# Mutational analysis of a nanobody designed against a TfoX/Sxy family protein

The target is a TfoX/Sxy family protein from the Terrabacteria group.

Target sequence: MAYDELLAKRVQKTLAACGLEFIERKMFGGIAFMLNGNMCCGIIQDELVLRVGRETAREMIQDDHIRTMDFTGRPMHGFVMVEAEALMNNNSLFEWLEPAISFASSLPPK

Starting nanobody, numbered sequentially rather than by an antibody scheme: QVQLVESGGGLVQAGGSLRLSCAASGFTFSSVTSGWYRQAPGKEREFVAAIAPGSDSTYYADSVKGRFTISRDNAKNTVYLQMNSLKPEDTAVYYCAVGSGPFVLEEELYPYWGQGTQVTVSS

Folding the sequences together gives this model.
């Protein structure tokens, strides 16, 4: 299992509860949740990937449970990862998803 | 110093074939997600194909599925895009890109890009 299916169901329920129409894209063992053709969030193994934009990402990485995504020292701007422990210790997935929902909703449809 | 250099572009008649190459220095393709994107005049850059690290897992845009094949030669540290049954709609600058993780459709998840190679398909 390349991504946590229970976490994926939590994301699905949260997005649906917001009245959002989304499309799931599975690729290379991960799953992405797309709003109007733009990635909003995704799951790799047991961690949540959030697309929040550059400014919000810089603010969010001050939380010890959140880290940047980077490749050979170059950051993947606008994306953060939330570690599994924070997701288990938090009763509201919406609070994690809200910045990502807001950012994806601000983008032009693709 | 990570560098990606595309080659193999050119002018070809519809129905023809081309093979694009992407040579890398500063990393090995076997350890990264590699992809091809293209940008036609007046259009946004779009995803074409990607290949996963370590395995031969591949992912294709619907518009090229069945006609294009991405591959990797680890001994030459090179990624290829074999393009068959070319159509005028495939005319674009083709870019090689690398990143990590599974989400191949978002350009921001590829921090390294080549300069591009032009493919022109004449009718």
């Amino acid at each position: 299992m390349a991504y946590d299916e229970l976490l994926a169901k939590r994301v699905q329920k949260t997005l649906a509860a917001c009245g959002l129409e989304f499309i799931e894209r599975k690729m290379f063992g991960g799953i992405a949740f797309m709003l109007n053709g733009n990635m909003c969030c995704g799951i790799i193994q047991d961690e949540l990937v959030l697309r929040v934009g550059r400014e919000t990402a810089r603010e969010m990485i001050q939380d010890d449970h959140i880290r940047t995504m980077d490749f050979t020292g170059r950051p993947m701007h606008g994306f953060v990862m939330v570690e599994a422990e924070a997701l288990m210790n938090n009763n509201s997935l919406f609070e994690w998803l809200e910045p990502a929902i807001s950012f994806a909703s601000s983008l032009p449809p693709k | 110093q990570v560098q990606l250099v595309e080659s193999g572009g050119g002018l070809v008649q519809a129905g023809g074939s081309l093979r694009l190459s992407c040579a890398a220095s500063g990393f090995t393709f076997s350890s990264v997600t590699s992809g091809w994107y293209r940008q036609a005049p007046g259009k946004e850059r779009e995803f074409v194909a990607a290949i996963a690290p370590g395995s031969d897992s591949t992912y294709y845009a619907d518009s090229v599925k069945g006609r294009f094949t991405i591959s990797r030669d680890n001994a030459k540290n090179t990624v290829y895009l074999q393009m068959n049954s070319l159509k005028p709609e495939d005319t674009a600058v083709y870019y090689c890109a690398v990143g990590s993780g599974p989400f191949v459709l978002e350009e921001e998840l590829y921090p390294y890009w080549g300069q591009g190679t032009q493919v022109t398909v004449s009718s």

All structures and changes in binding described here are computed predictions, not measurements.

1. The first design mutates nanobody Ser57 to Leu in CDR2, and Glu106 to Phe and Leu109 to Tyr in CDR3. Predicted binding is greatly reduced. Originally, Ser57 meets target Phe28, Leu109 lies against target Met76 and Phe79, and Glu106 forms salt bridges with target Arg51 and Lys110. Losing that negative charge is a plausible cost, but the variant cannot be placed reliably and no single mutation can be blamed.

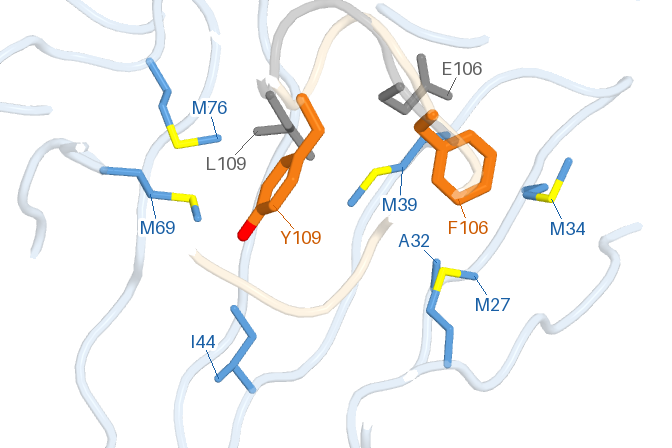
Glu106 to Phe and Leu109 to Tyr near target Met39 and Met76, with old side chains gray, new ones orange and target residues blue. These views use one predicted model apiece and draw its polar contacts as dashes; the description keeps to bonds found in a majority of the models.

2. Combining Thr58 to Ala in CDR2 with Ser100 to Thr and Phe103 to Ile in CDR3 ranks far worse than the start. Thr58 only grazes target Phe28 and Ser100 rests against target Phe71, while Phe103 covers a hydrophobic strand surface including target Ile31, Met39 and Ile44. Isoleucine may cover it less well, although the uncertain structure leaves the cause open.

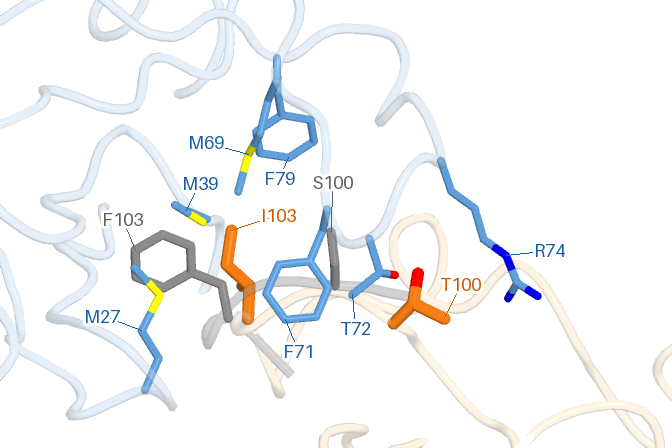
Phe103 to Ile and Ser100 to Thr, with target residues including Met39 and Phe71.

3. With Ile51 to Val in CDR2, predicted binding is essentially unchanged. Either side chain makes only glancing contact with target Phe28, so the missing methylene probably matters little. The starting nanobody remains the best design so far.

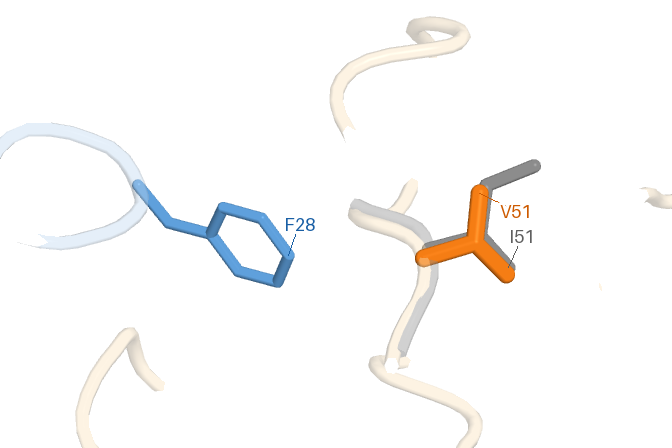
Ile51 to Val beside target Phe28.

4. Mutating Ser100 to Pro in CDR3 ranks worse. Proline retains the contact with target Phe71 and adds target Met76, while nanobody Leu109 reaches target Met39. These gains do not explain the result; proline may restrict the loop backbone unfavorably.

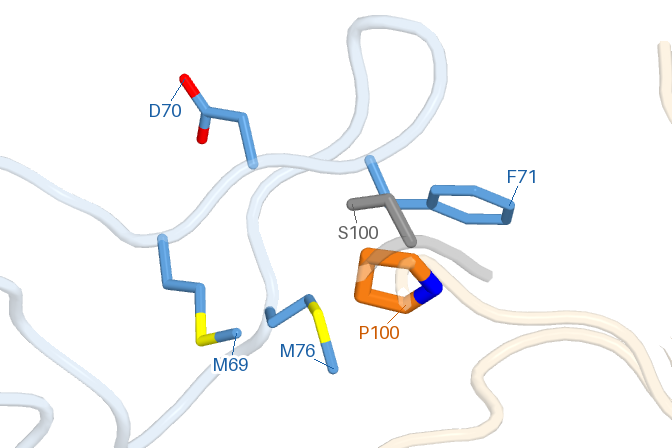
Ser100 to Pro among target Met69, Asp70, Phe71 and Met76.

5. On mutation of Tyr59 to Ser in CDR2, the modelled interface deteriorates sharply. The tyrosine ring lies against target Met27 and Phe28, nonpolar partners that serine is probably too short to reach. No dependable binding geometry emerges for the variant.

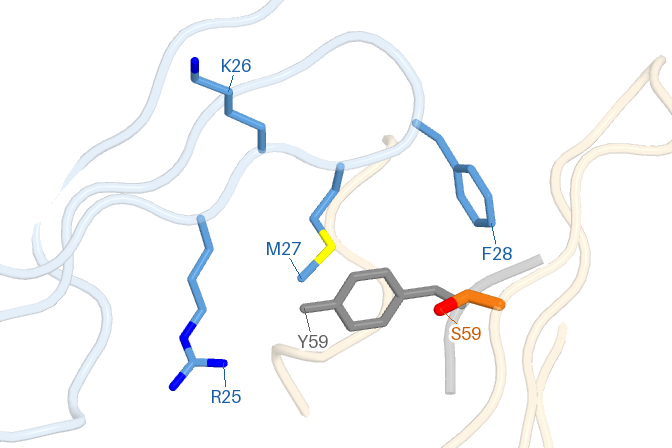
Tyr59 to Ser alongside target Arg25, Lys26, Met27 and Phe28.

6. Gly101 to Thr in CDR3 improves predicted binding. Glycine has no stable partner, whereas threonine lightly touches target Ile44, Met69 and Met76. Elsewhere, nanobody Val98 loses contact with target Phe71, and Glu106 loses its hydrogen bond to the backbone of target Met39. Threonine may compensate by steadying the loop or partly filling a hydrophobic gap. The mutation is carried forward.

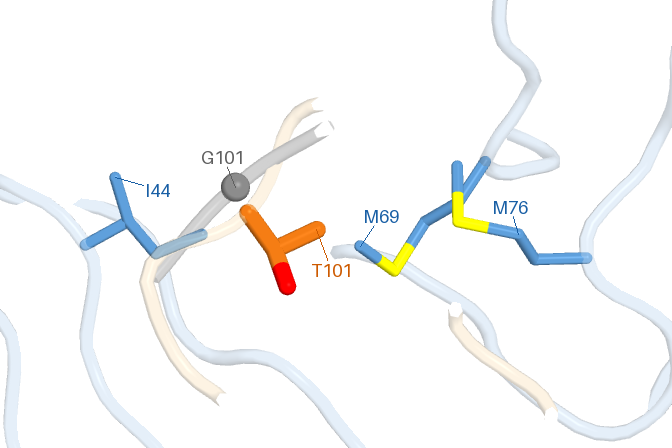
Gly101 to Thr with target Ile44, Met69 and Met76.

7. The design adding Val104 to Ala in CDR3 is superior by the score and becomes the best design so far. Alanine keeps valine's contact with target Phe28 but gives up target Met27. Meanwhile, nanobody Glu106 gains a salt bridge to target Arg25, and Glu108 settles against target Phe79. The smaller side chain may let the neighboring stretch of loop sit more favorably.

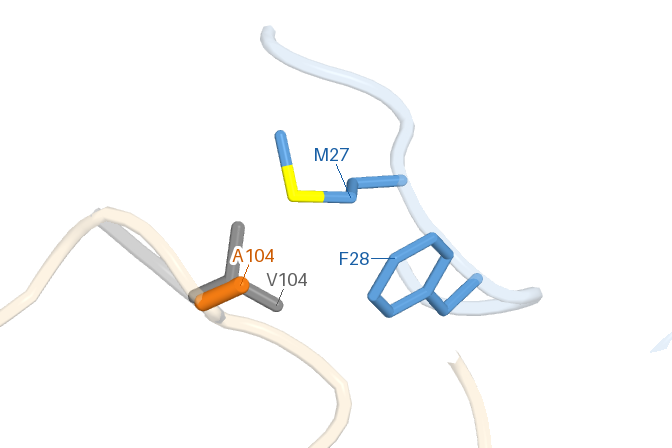
Val104 to Ala next to target Met27 and Phe28.

8. Changing Pro111 to Gly in CDR3 greatly reduces predicted binding. The backbone hydrogen bond to target Arg74 survives, but the ring's packing against target Phe71, Arg74 and Met76 disappears. Lost nonpolar surface and added flexibility probably outweigh the contact that nanobody Val98 regains with target Phe71.

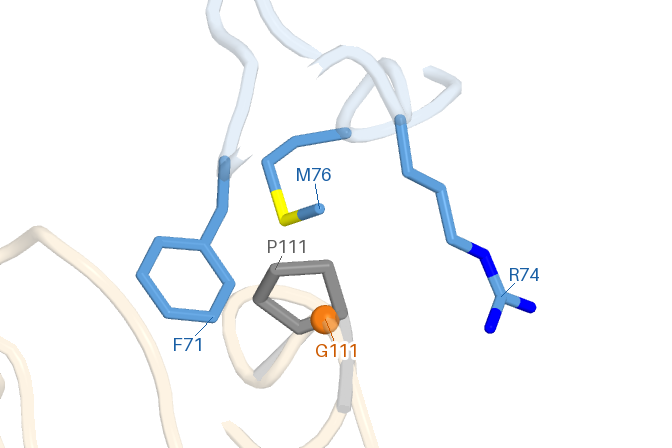
Pro111 to Gly with target Phe71, Arg74 and Met76.

9. A CDR3 design with Thr101 to Val, Leu105 to Tyr and Pro111 to Ser ranks far worse. In the best design so far, Thr101 sits against target Ile44 and Leu105 against target Arg25 and Met27; the variant's contacts cannot be assigned reliably. Removing the Pro111 ring could suffice, as design 8 suggests, but the other mutations may contribute.

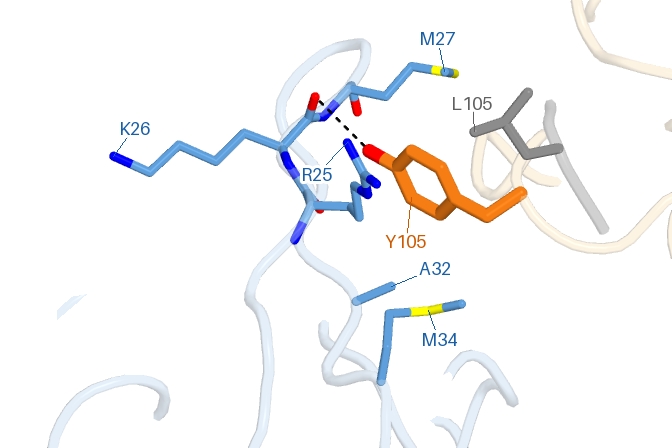
Leu105 to Tyr near target Arg25, Met27 and Met34.

10. Pro53 to Ala in CDR2 leaves the ranking about level. Neither residue keeps a consistent contact with the target, which fits the neutral result. The mutation is not adopted here.

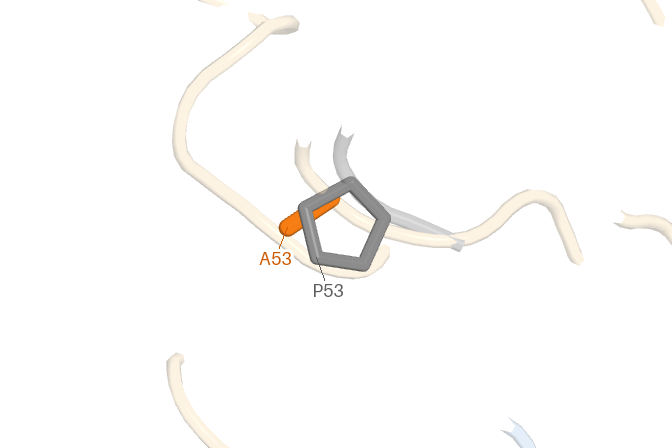
Pro53 to Ala, with no target residue near enough to draw.

11. When Thr101 to Ile, Pro102 to Lys and Tyr112 to Leu are combined in CDR3, predicted binding falls steeply. Pro102 ordinarily nestles against target Phe28, Gly30 and Ile44, while Tyr112 contacts target Phe71 and Arg74 and hydrogen-bonds to target Thr72. A charge in a nonpolar site and the lost hydroxyl could both be costly, but there is no trustworthy structure to distinguish them.

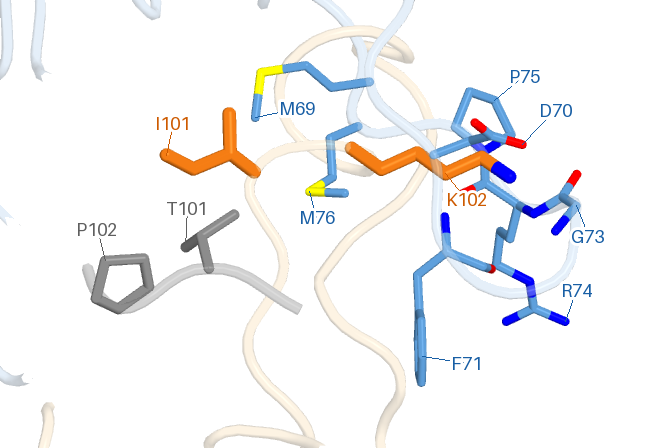
Thr101 to Ile and Pro102 to Lys laid onto the earlier design's pose, with target Met69, Phe71 and Met76.

12. Tyr59 to Met in CDR2 gives a design that is inferior by the score. Methionine still reaches target Met27 and Phe28; nanobody Phe103 gains contact with target Met27, while Leu105 loses target Arg25. The penalty is smaller than with serine, suggesting that a flexible hydrophobic chain partly substitutes for the aromatic ring.

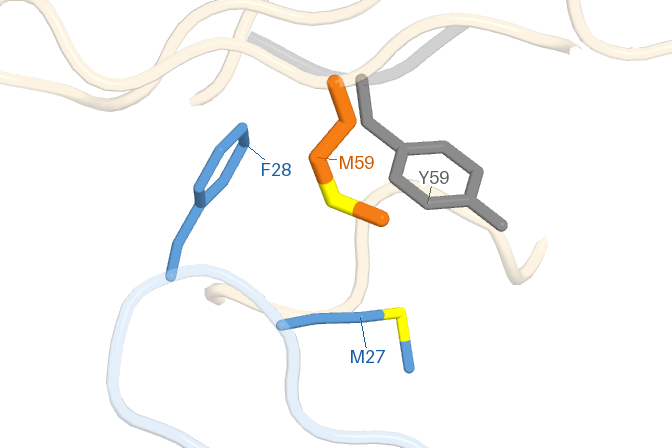
Tyr59 to Met beside target Met27 and Phe28.

13. With Pro53 to Ala and Ser57 to Asn in CDR2, plus Gly99 to Asn in CDR3, the modelled interface improves, and all three are carried forward. Ala53 has no steady partner, Asn57 preserves the contact with target Phe28, and position 99 now brushes target Met76 instead of Phe71. Nanobody Thr101 gains packing against target Met76, and Glu108 against target Arg51, although Tyr112 loses its hydrogen bond to the backbone of target Thr72. Since Ala53 alone is neutral, one or both asparagines may be responsible, but neither is isolated.

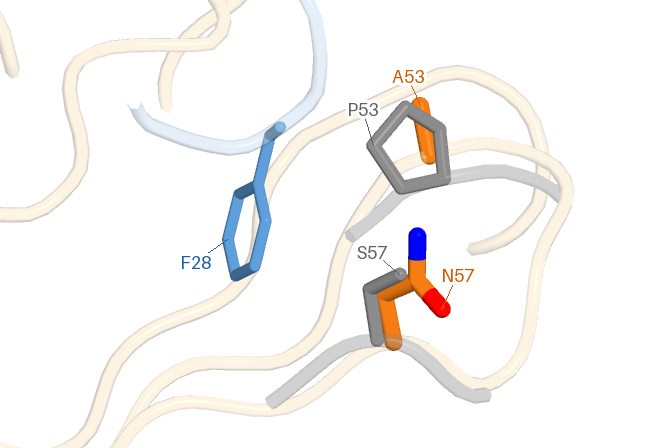
Ser57 to Asn and Pro53 to Ala with target Phe28.

14. Tyr59 to Leu in CDR2, together with Leu105 to Pro and Tyr112 to Leu in CDR3, ranks far below the best design so far. Each position sheds target partners: 59 loses Met27, 105 loses Arg25, and 112 loses Phe71 and the hydrogen bond to Thr72. Nanobody Glu106 switches its salt bridge from target Arg25 to Arg51, and Pro111 loses its hydrogen bond to target Arg74. These scattered losses apparently outweigh extra packing by nanobody Phe103.

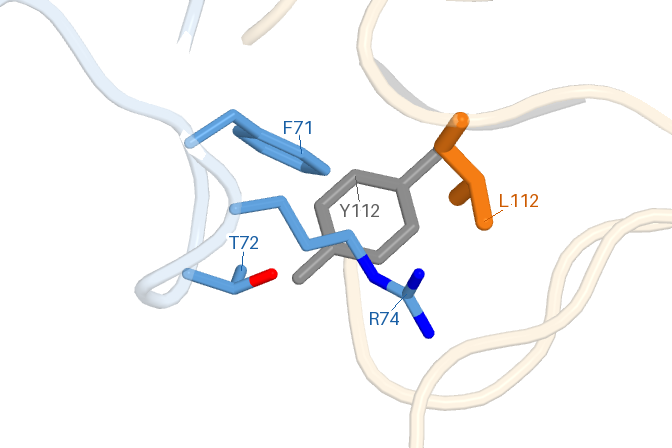
Tyr112 to Leu with target Phe71, Thr72 and Arg74.

15. After Asn57 to Thr in CDR2, predicted binding is about the same, so asparagine stays. Both rest against target Phe28, as serine does, suggesting that this position accepts several small polar side chains.

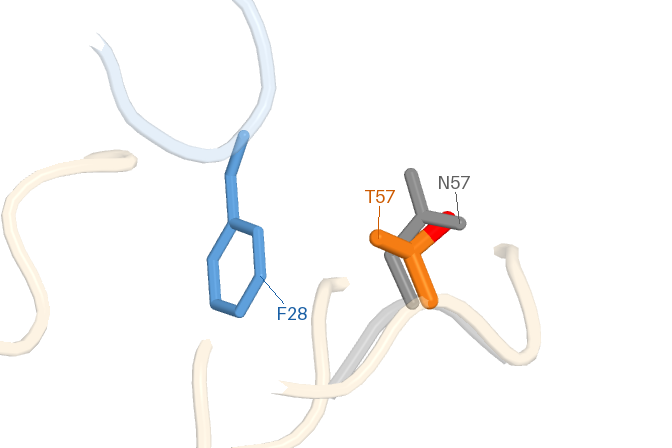
Asn57 to Thr beside target Phe28.

16. Asn57 to Tyr, at the same position, is far inferior by the score. Although an aromatic ring might seem a natural partner for target Phe28, the variant has no well-defined placement. The space occupied by serine, asparagine or threonine may be too tight for it.

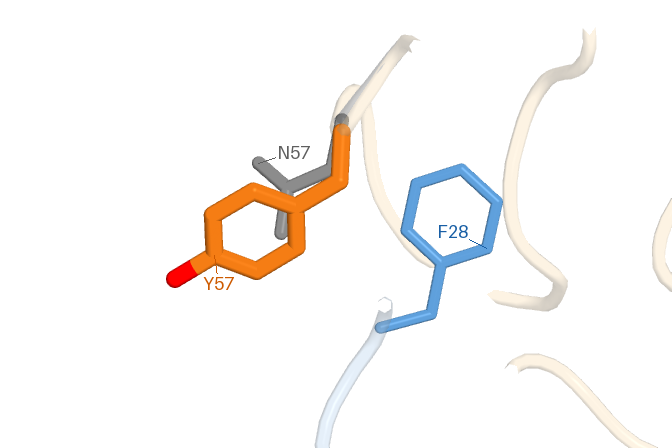
Asn57 to Tyr laid onto the earlier design's pose, beside target Phe28.

17. Mutating Ser100 to Thr in CDR3 strongly reduces predicted binding. Serine lies against target Phe71, whereas the threonine variant cannot be positioned with confidence. Together with the proline result, this suggests little tolerance for extra bulk or altered backbone preferences. The same mutation could account for the outcome of design 2, leaving the effect of Phe103 to Ile unresolved.

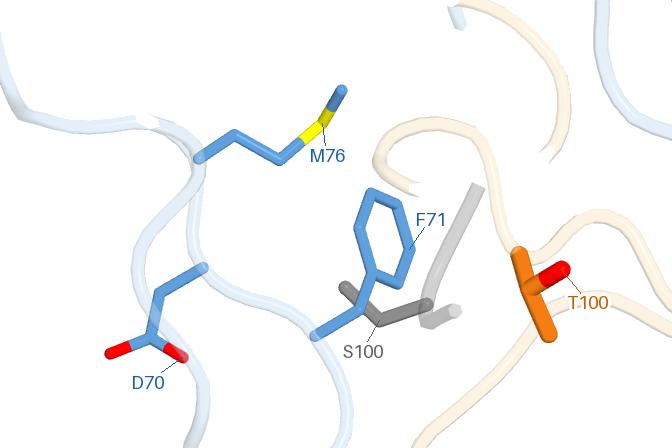
Ser100 to Thr with target Asp70, Phe71 and Met76.

The best design overall is design 13, which carries Pro53 to Ala, Ser57 to Asn, Gly99 to Asn, Gly101 to Thr and Val104 to Ala. It ranks far better than the starting nanobody, and its interface is predicted with confidence.

Final sequence: QVQLVESGGGLVQAGGSLRLSCAASGFTFSSVTSGWYRQAPGKEREFVAAIAAGSDNTYYADSVKGRFTISRDNAKNTVYLQMNSLKPEDTAVYYCAVNSTPFALEEELYPYWGQGTQVTVSS

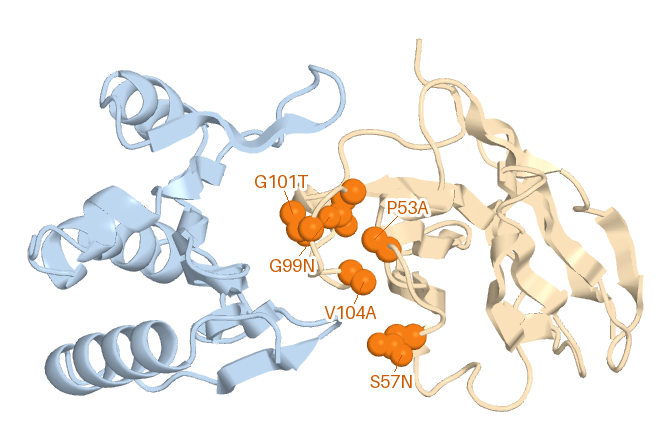
The whole final complex, with the target pale blue, the nanobody pale orange and side chains that differ from the start as orange spheres.

The predictions favor a binder that covers this target's hydrophobic strand surface with CDR3 and engages the loops bearing target Phe28 and Phe71. Centrally, nanobody Pro102 and Phe103 supply nonpolar rings around target Gly30 and Ile44, flanked by threonine in preference to glycine at 101 and alanine in preference to valine at 104. Target Met27 and Phe28 are best served by the aromatic Tyr59, with a small polar residue at 57. Around target Phe71 and Arg74, the favored nanobody residues are a small Ser100, a rigid Pro111 and a hydrogen-bonding Tyr112. Nanobody Glu106 and Glu108 complement target Arg25 and Arg51, while Leu105 and Leu109 add hydrophobic packing. Support for positions 102, 103, 105, 106, 108, 109 and 112 rests on modelled contacts and, where they are mutated, only on combined changes.

The predictions argue against replacing the rings at 59 and 111, placing a bulky aromatic at 57, or enlarging Ser100 even modestly. They favor keeping these residues and making modest changes beside them, judged across the whole interface, since an added contact need not improve predicted binding and a lost one need not reduce it.